Redesigning a nanobody against an Aeribacillus HPr domain

The target is an HPr domain-containing protein from Aeribacillus. The site is a largely helical, hydrophobic surface with glutamates along one edge, and the binder is a nanobody of 123 residues.

Target sequence: MKKHEISVYLTKEMEPEYVISLVHEAIKFNSYILFQTKKLQLNAKSVLSMLGFSAFLEGHVVISAEGEDSLEAVKNLQDFLSPKCSKATSLA

Starting nanobody: QVQLQESGGGLVQPGGSLRLSCAASGDLSSIDYAGWYRQAPGHQRELVAVKVIGEPPRYTESVKGRFTISRDNARKMVYLQMNSLKPEDTAVYYCNAVVTLIGAPPGALYLYWGQGTQVTVSS

Predicted structure:
């Protein structure tokens, strides 16, 4: 199973409507996708999890995807999140 | 359709308390997510508290220990108990919710916002 990760640095709070749009972007891919910090691990395709906890994602966040489209998934989500981030780090 | 209406705002002195209510009406069977947000003039709207069904509530750092979110699913109500209020808490407070609609397809997502209630903390 292919797996890719990318780190982003979130500098701005995401409004709830933006979070819902992010979930809809993630749902486009077949990969299993997580947003991870030291304290949180969120399924990017779960609206309730993302709305409930995404405001507490700040600073260094790892986006991981596992599946055949995992590279495309992390690249797409990195691009989607760019207005809320400082410069992204490297792909694995 | 669902409507959310906040109430309970007002003017209070520093150190005081207020209890905000958010009443959901319409064709809903449950509130799966509830949030309280606030917006001061010239600032972005920010999260205050959130409650997801089946999870403990979470709070922004500046209100931890002072504010408590709760809900009554049978009455379709969401509450924010605000204690030890500070001038910095002055804002319009909005509730929002993701609800389960009666008769809706499984997995359908519907986010609703209330109209806001003013909270002013001043000497």

Every binding outcome here is computed from the interface of a predicted structure, and nothing is measured. Residues are numbered sequentially along each chain, without an antibody numbering scheme. Each candidate is built on and compared with the best design so far, called the reference.

At the start, the nanobody's variable loops, CDR1, CDR2 and CDR3, cover target residues including Ile20, Leu48, Leu51, Phe53 and Phe56, while its framework reaches target Glu13, Glu15, Pro16 and Glu17.

The first candidate carries Arg58Val in CDR2, where the arginine lies against target Phe53 and Phe56. This binder should bind less avidly than the reference. Valine still touches both rings, but binder Leu47 and Val50 lose contact with target Phe56, which suggests that the long arginine helps organize the packing around it.

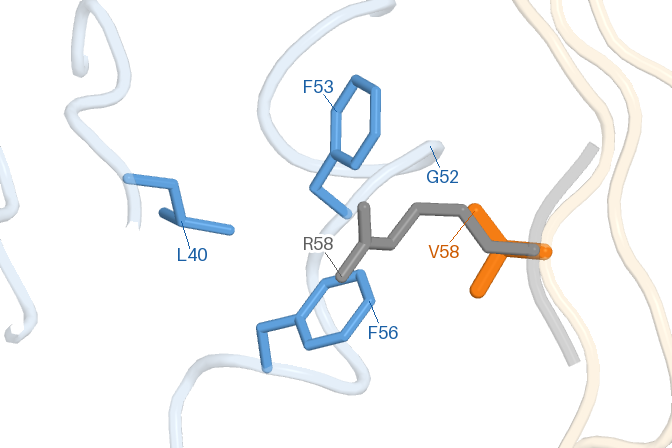
Arg58Val beside target Leu40, Gly52, Phe53 and Phe56, with the old side chain gray, the new one orange and target residues blue. The close-ups each come from a single predicted structure, whose polar contacts are dashed; the discussion ignores those that don't recur across predictions.

Next come Asp32Lys, Gly54Asp, Glu55Gln and Leu111Val together. Binder Asp32 touches target Leu48, Glu55 touches target Phe53, and Leu111 rests on target Glu17 and Ile20, while Gly54 has no stable contact. For this variant, the predicted affinity improves, and it becomes the reference.

Gln55 donates a hydrogen bond to the backbone of target Leu48, which a charged glutamate side chain cannot do, and Val111 settles on target Pro16 and Glu17. Lys32 only grazes target Leu48, and Asp54 finds no partner. The surroundings rearrange too: binder Tyr33, Val52 and Val98 gain target Pro16, Leu48 and Leu51 respectively, while packing on target Gly52 is lost. No single replacement can take the credit.

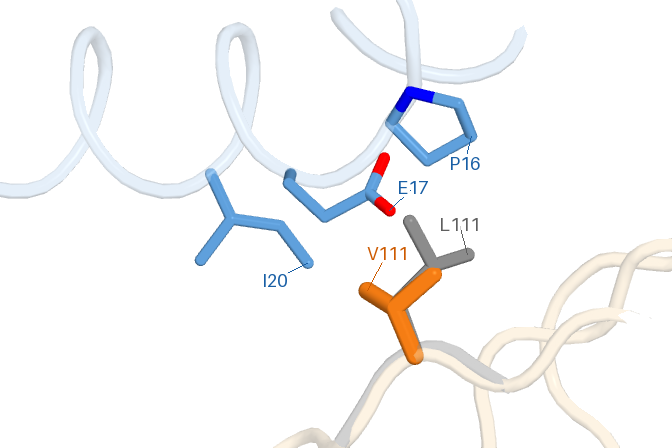
Leu111Val near target Pro16, Glu17 and Ile20, with the old binder laid onto the new pose.

Asn96Phe changes a CDR3 residue that sits against target Pro16. It is predicted to leave the binder's hold far looser. No reliable arrangement of the complex emerges, so there are no new contacts to read, but a phenyl ring may simply be too large for the space beside the proline.

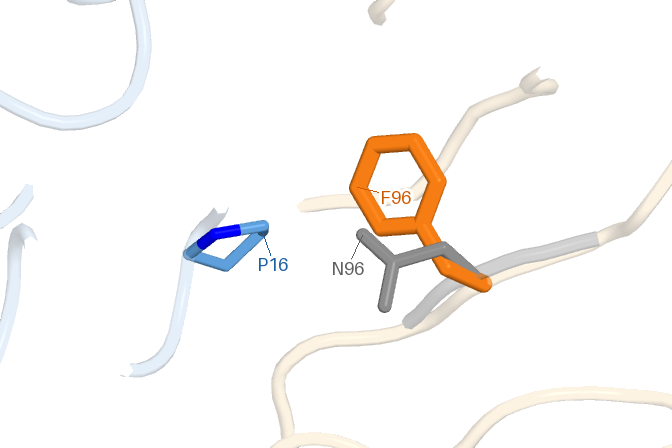
Asn96Phe beside target Pro16, laid onto the reference pose.

The next candidate combines Ile53His, Arg58Lys, Tyr59Phe and Val98Leu. Binder Ile53 and Tyr59 brush target Leu48 and Phe56 respectively, Arg58 lies on target Phe53 and Phe56, and Val98 meets target Pro16 and Leu51. The computed verdict is greatly reduced binding. The binder cannot be placed with confidence. Positions 58 and 98 are plausible causes, given their closer contacts, but the effects cannot be separated.

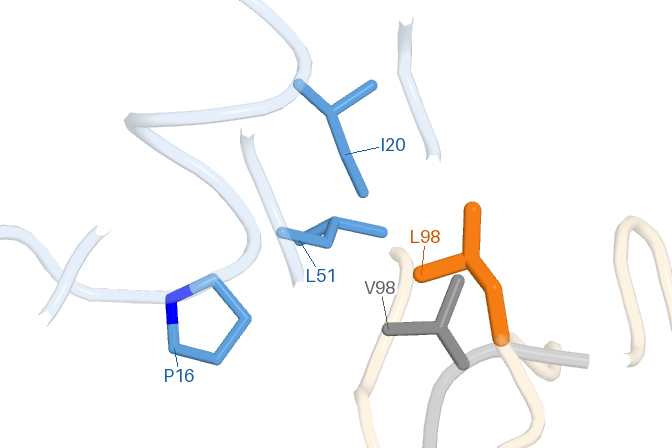
Val98Leu with target Pro16, Ile20 and Leu51.

Ala104Gly removes a methyl group from a CDR3 position with no lasting target contact. Against the reference, it is predicted to leave binding about the same. Glycine makes no stable contact either, so the methyl probably matters little to the interface. The reference keeps its alanine.

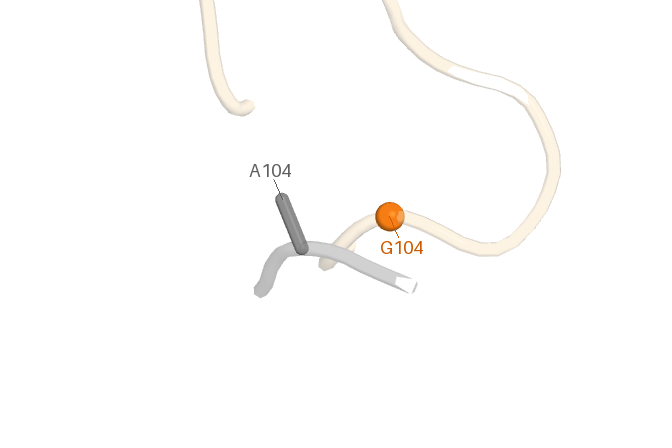
Ala104Gly, with no target residue close enough to draw.

Val98Ile adds one carbon to the CDR3 side chain that meets target Pro16 and Leu51. The modelled consequence is that binding worsens sharply. Isoleucine keeps both contacts and also reaches target Ile20, but binder Val111 comes off target Pro16. The extra bulk seems to disturb a neighbor's fit, so a new contact need not be a gain.

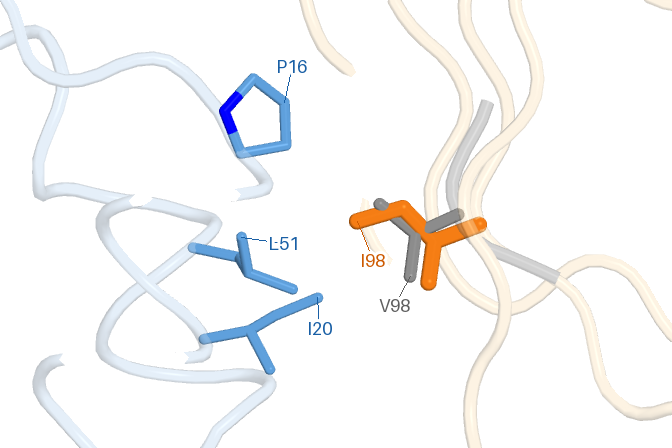
Val98Ile among target Pro16, Ile20 and Leu51.

Val111Glu puts an acid where the valine touches target Pro16 and Glu17. This binder should bind far less avidly than the reference. Its position on the target is uncertain. A likely reason is that a negative charge replaces hydrophobic packing right beside target Glu15 and Glu17, which would repel it.

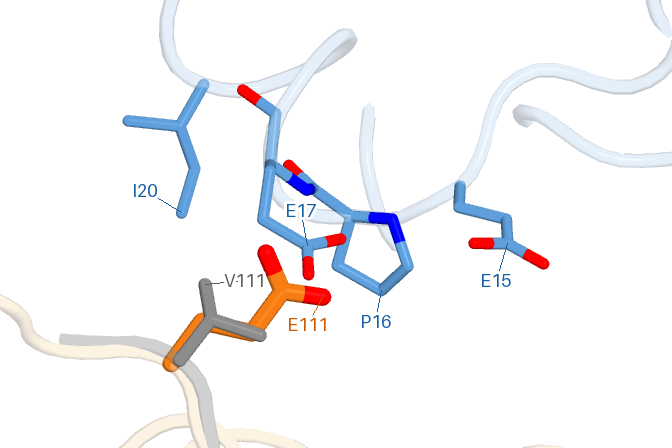
Val111Glu laid onto the reference pose, near target Glu15, Pro16, Glu17 and Ile20.

Tyr59His exchanges a CDR2 ring that only skims target Phe56. For this variant, the computed affinity improves, and the replacement is carried forward. Histidine touches that phenylalanine just as lightly, but binder Val50 now packs against it. The benefit may therefore be indirect, through a small shift in how CDR2 sits.

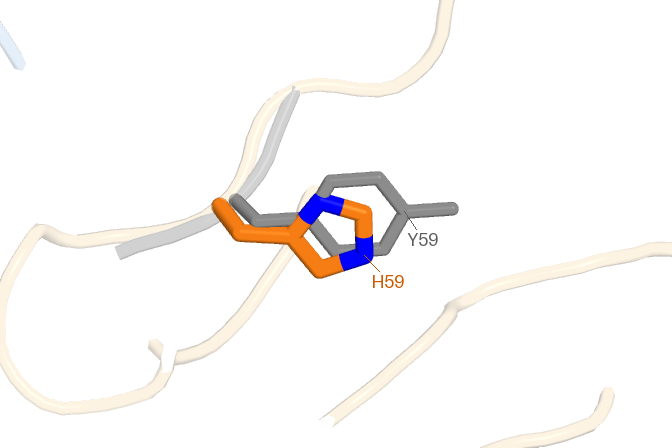
Tyr59His, with no target residue near enough to show.

Val98Ile returns on the new reference, where the valine still contacts target Pro16 and Leu51. It leaves the modelled hold much looser. Isoleucine again reaches target Ile20 while binder Val111 loses target Pro16. Binder Tyr37 picks up that proline, but Val50 lets go of target Phe56. The repeat strengthens the inference that position 98 has little spare room.

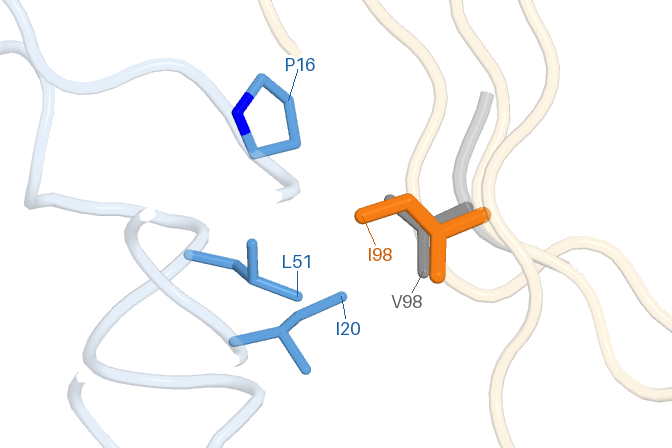
Val98Ile with target Pro16, Ile20 and Leu51.

Ile53Phe alters a CDR2 residue in glancing contact with target Leu48. The predicted verdict is reduced binding. The new ring finds no steady partner, and binder Val50 loses target Phe56. Added hydrophobic surface presumably offers nothing when it fails to meet the target, and it may unsettle the loop.

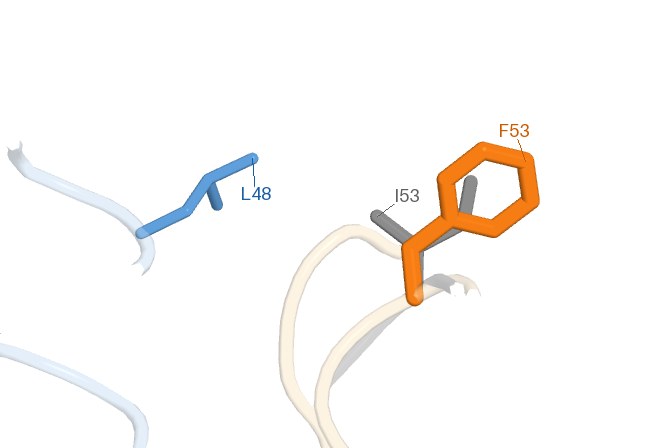
Ile53Phe near target Leu48.

Tyr33Gln and Val98Gln place amides at two binder positions that both press on target Pro16 and Leu51. Against the reference, the pair is predicted to make a far poorer binder. No trustworthy complex results. Proline and leucine side chains offer no hydrogen bonds, so burying polar groups against them is probably costly, though either replacement could be responsible.

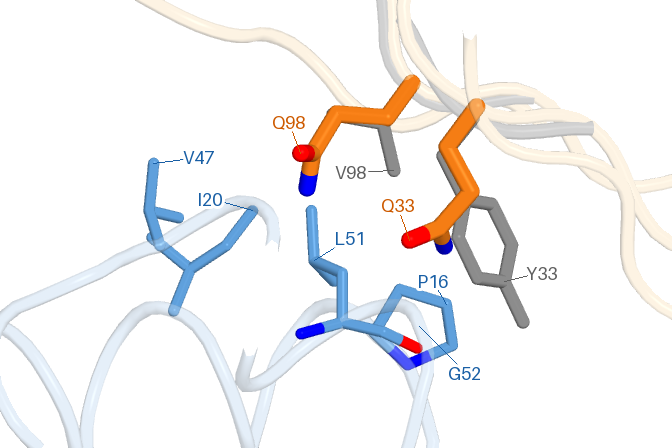
Val98Gln and Tyr33Gln laid onto the reference pose, with target Pro16, Ile20, Val47, Leu51 and Gly52.

Another candidate brings Tyr33Leu, Val52Ile, Gln55Leu and Val98Phe. Binder Tyr33 and Val98 share target Pro16 and Leu51, and Val52 touches target Leu48. In this reference, Gln55 only brushes target Leu48, Ser49, Gly52 and Phe53. The expected consequence is that binding worsens greatly. The binder has no dependable placement. All the new side chains are hydrophobic, which suggests that matching the site's oily character is not enough without matching its shape.

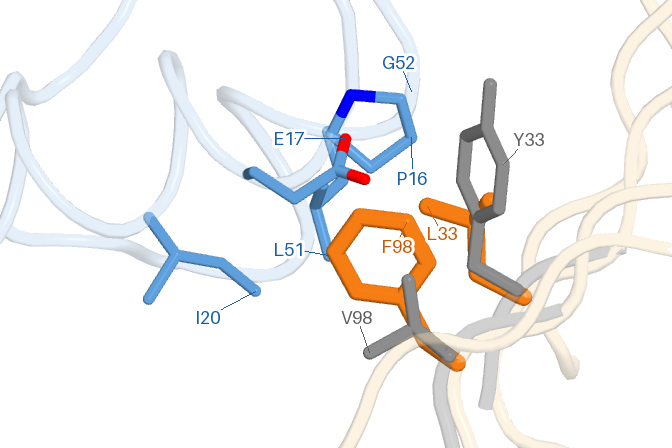
Val98Phe and Tyr33Leu laid onto the reference pose, with target Pro16, Glu17, Ile20, Leu51 and Gly52.

Arg58Glu comes with Leu109Ile. Binder Arg58 lies on target Phe53 and Phe56 and hydrogen bonds to the backbone of target Gly52, while Leu109 touches target Val47. This binder should bind much less avidly than the reference. The prediction settles on no clear complex. Glutamate lacks arginine's reach and cannot donate that hydrogen bond, a plausible cause, although the change at 109 may contribute.

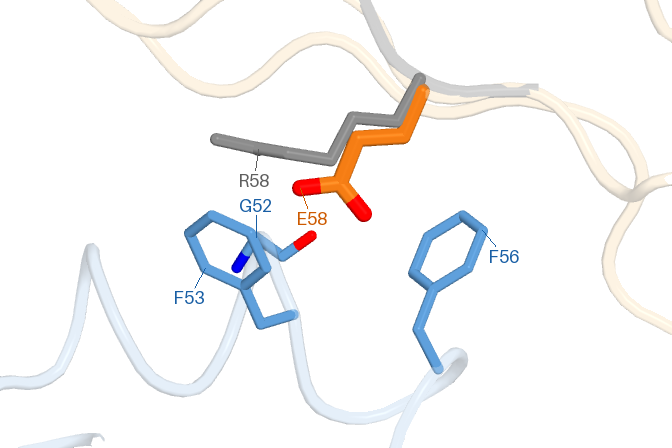
Arg58Glu laid onto the reference pose, beside target Gly52, Phe53 and Phe56.

Ala34Ser in CDR1 and Tyr110Thr in CDR3 both replace residues without stable target contacts. For this variant, the predicted affinity improves, and both enter the reference. Neither new residue engages the target, yet binder Ile53 now packs against target Leu48 and Gln55 regains its hydrogen bond to that leucine's backbone. A subtle change in loop shape is possible, but the contacts do not reveal which replacement matters or how.

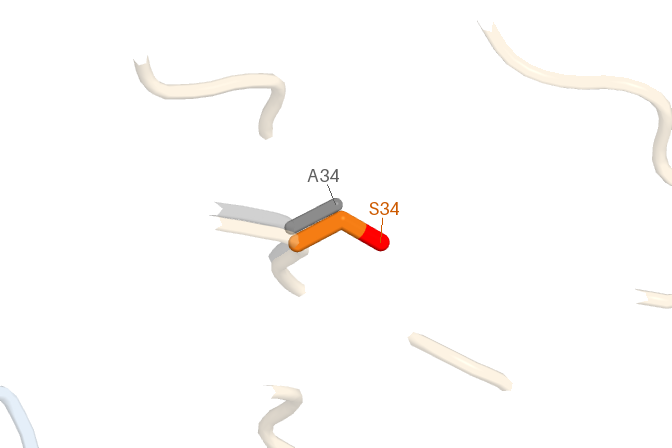
Ala34Ser, with no target residue within drawing distance.

Arg58Lys, on its own, changes the residue that bonds to the target Gly52 backbone and covers target Phe53 and Phe56. It leaves the predicted hold looser. Lysine touches target Gly52 and Phe56 but loses the hydrogen bond and the other ring, and new contacts by binder Lys32, Tyr37 and Val52 do not compensate. Arginine's flat guanidinium group apparently supplies something that positive charge alone does not.

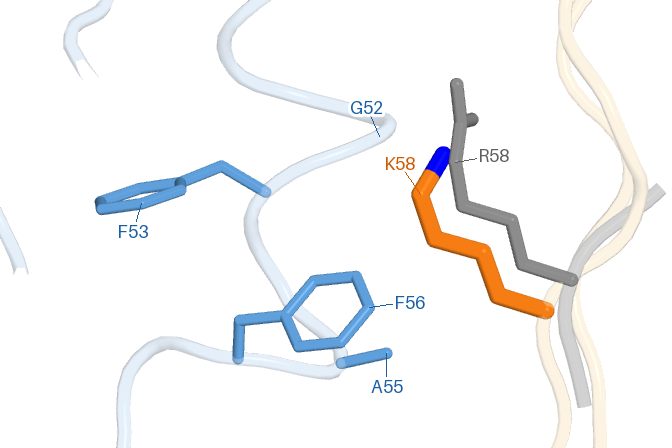
Arg58Lys with target Gly52, Phe53, Ala55 and Phe56.

Gln55Asp, His59Tyr, Thr110Asn and Val111Leu arrive together. Binder Gln55 bonds to the target Leu48 backbone, His59 skims target Phe56, Thr110 has no steady partner, and Val111 sits on target Pro16 and Glu17. The computed verdict is strongly reduced binding.

Asp55 loses the hydrogen bond and merely grazes target Phe53, Leu111 trades target Pro16 for Ile20, and contacts at 59 and 110 are unchanged. Binder Tyr33 leaves target Pro16, and binder Val52 and Ile53 leave target Leu48, although other residues move in. This looks like a partial return to the starting fit, with no one replacement isolated as the cause.

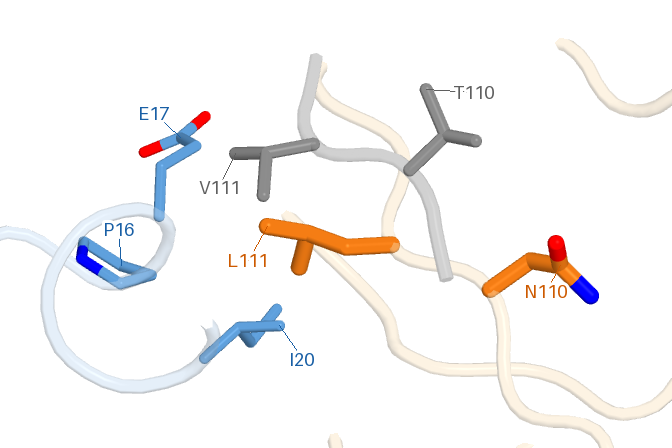
Val111Leu and Thr110Asn near target Pro16, Glu17 and Ile20.

Asn96Leu replaces an asparagine that now only lightly touches target Pro16. Against the reference, it is predicted to make a far poorer binder. Leucine packs against the proline, as does binder Tyr37, but Ile53 and Gln55 lose their grip on target Leu48, and Val98 loses its contact with target Ile20. Together with the phenylalanine result, this suggests that hydrophobic bulk at 96 shifts the binder off its other contacts.

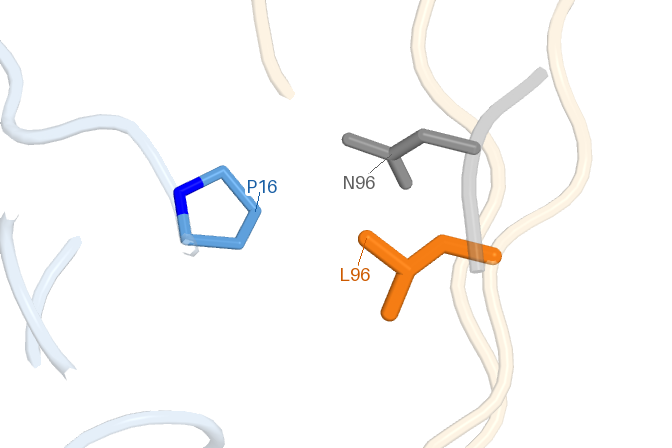
Asn96Leu beside target Pro16.

The best design overall is the candidate that adds Ala34Ser and Tyr110Thr, on top of Asp32Lys, Gly54Asp, Glu55Gln, Leu111Val and Tyr59His. It is predicted to bind far better than the starting nanobody, and its interface is modelled with confidence.

Final nanobody: QVQLQESGGGLVQPGGSLRLSCAASGDLSSIKYSGWYRQAPGHQRELVAVKVIDQPPRHTESVKGRFTISRDNARKMVYLQMNSLKPEDTAVYYCNAVVTLIGAPPGALTVYWGQGTQVTVSS

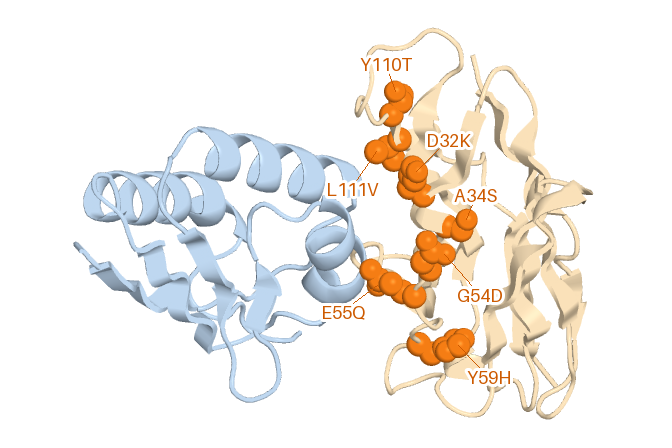
The final complex, with the target pale blue, the binder pale orange and side chains that differ from the start as orange spheres.

The predictions favor a close, uncrowded fit around target Pro16, Ile20 and Leu51, supplied by binder Tyr33 and compact valines at 98 and 111, with asparagine kept at 96. Around target Leu48, they favor aliphatic binder residues, Val52 and Ile53, and a hydrogen bond donor, Gln55. At binder position 58 they favor arginine, which covers target Phe53 and Phe56 while bonding to the Gly52 backbone.

Other contacts persist without being tested alone. Binder Arg45 forms a salt bridge with target Glu15, Trp113 hydrogen bonds to target Glu17, and Leu109 rests on target Val47. Binder Leu47 bonds through its backbone to target Glu13 and joins Val50 against target Phe56.

The predictions argue against extra bulk at binder positions 96 and 98, an acid at 111, phenylalanine at 53 and giving up arginine at 58, even for lysine. They do leave room for changes just outside the interface, as at 59 and the pair 34 and 110, which appear to help neighboring residues settle onto the target.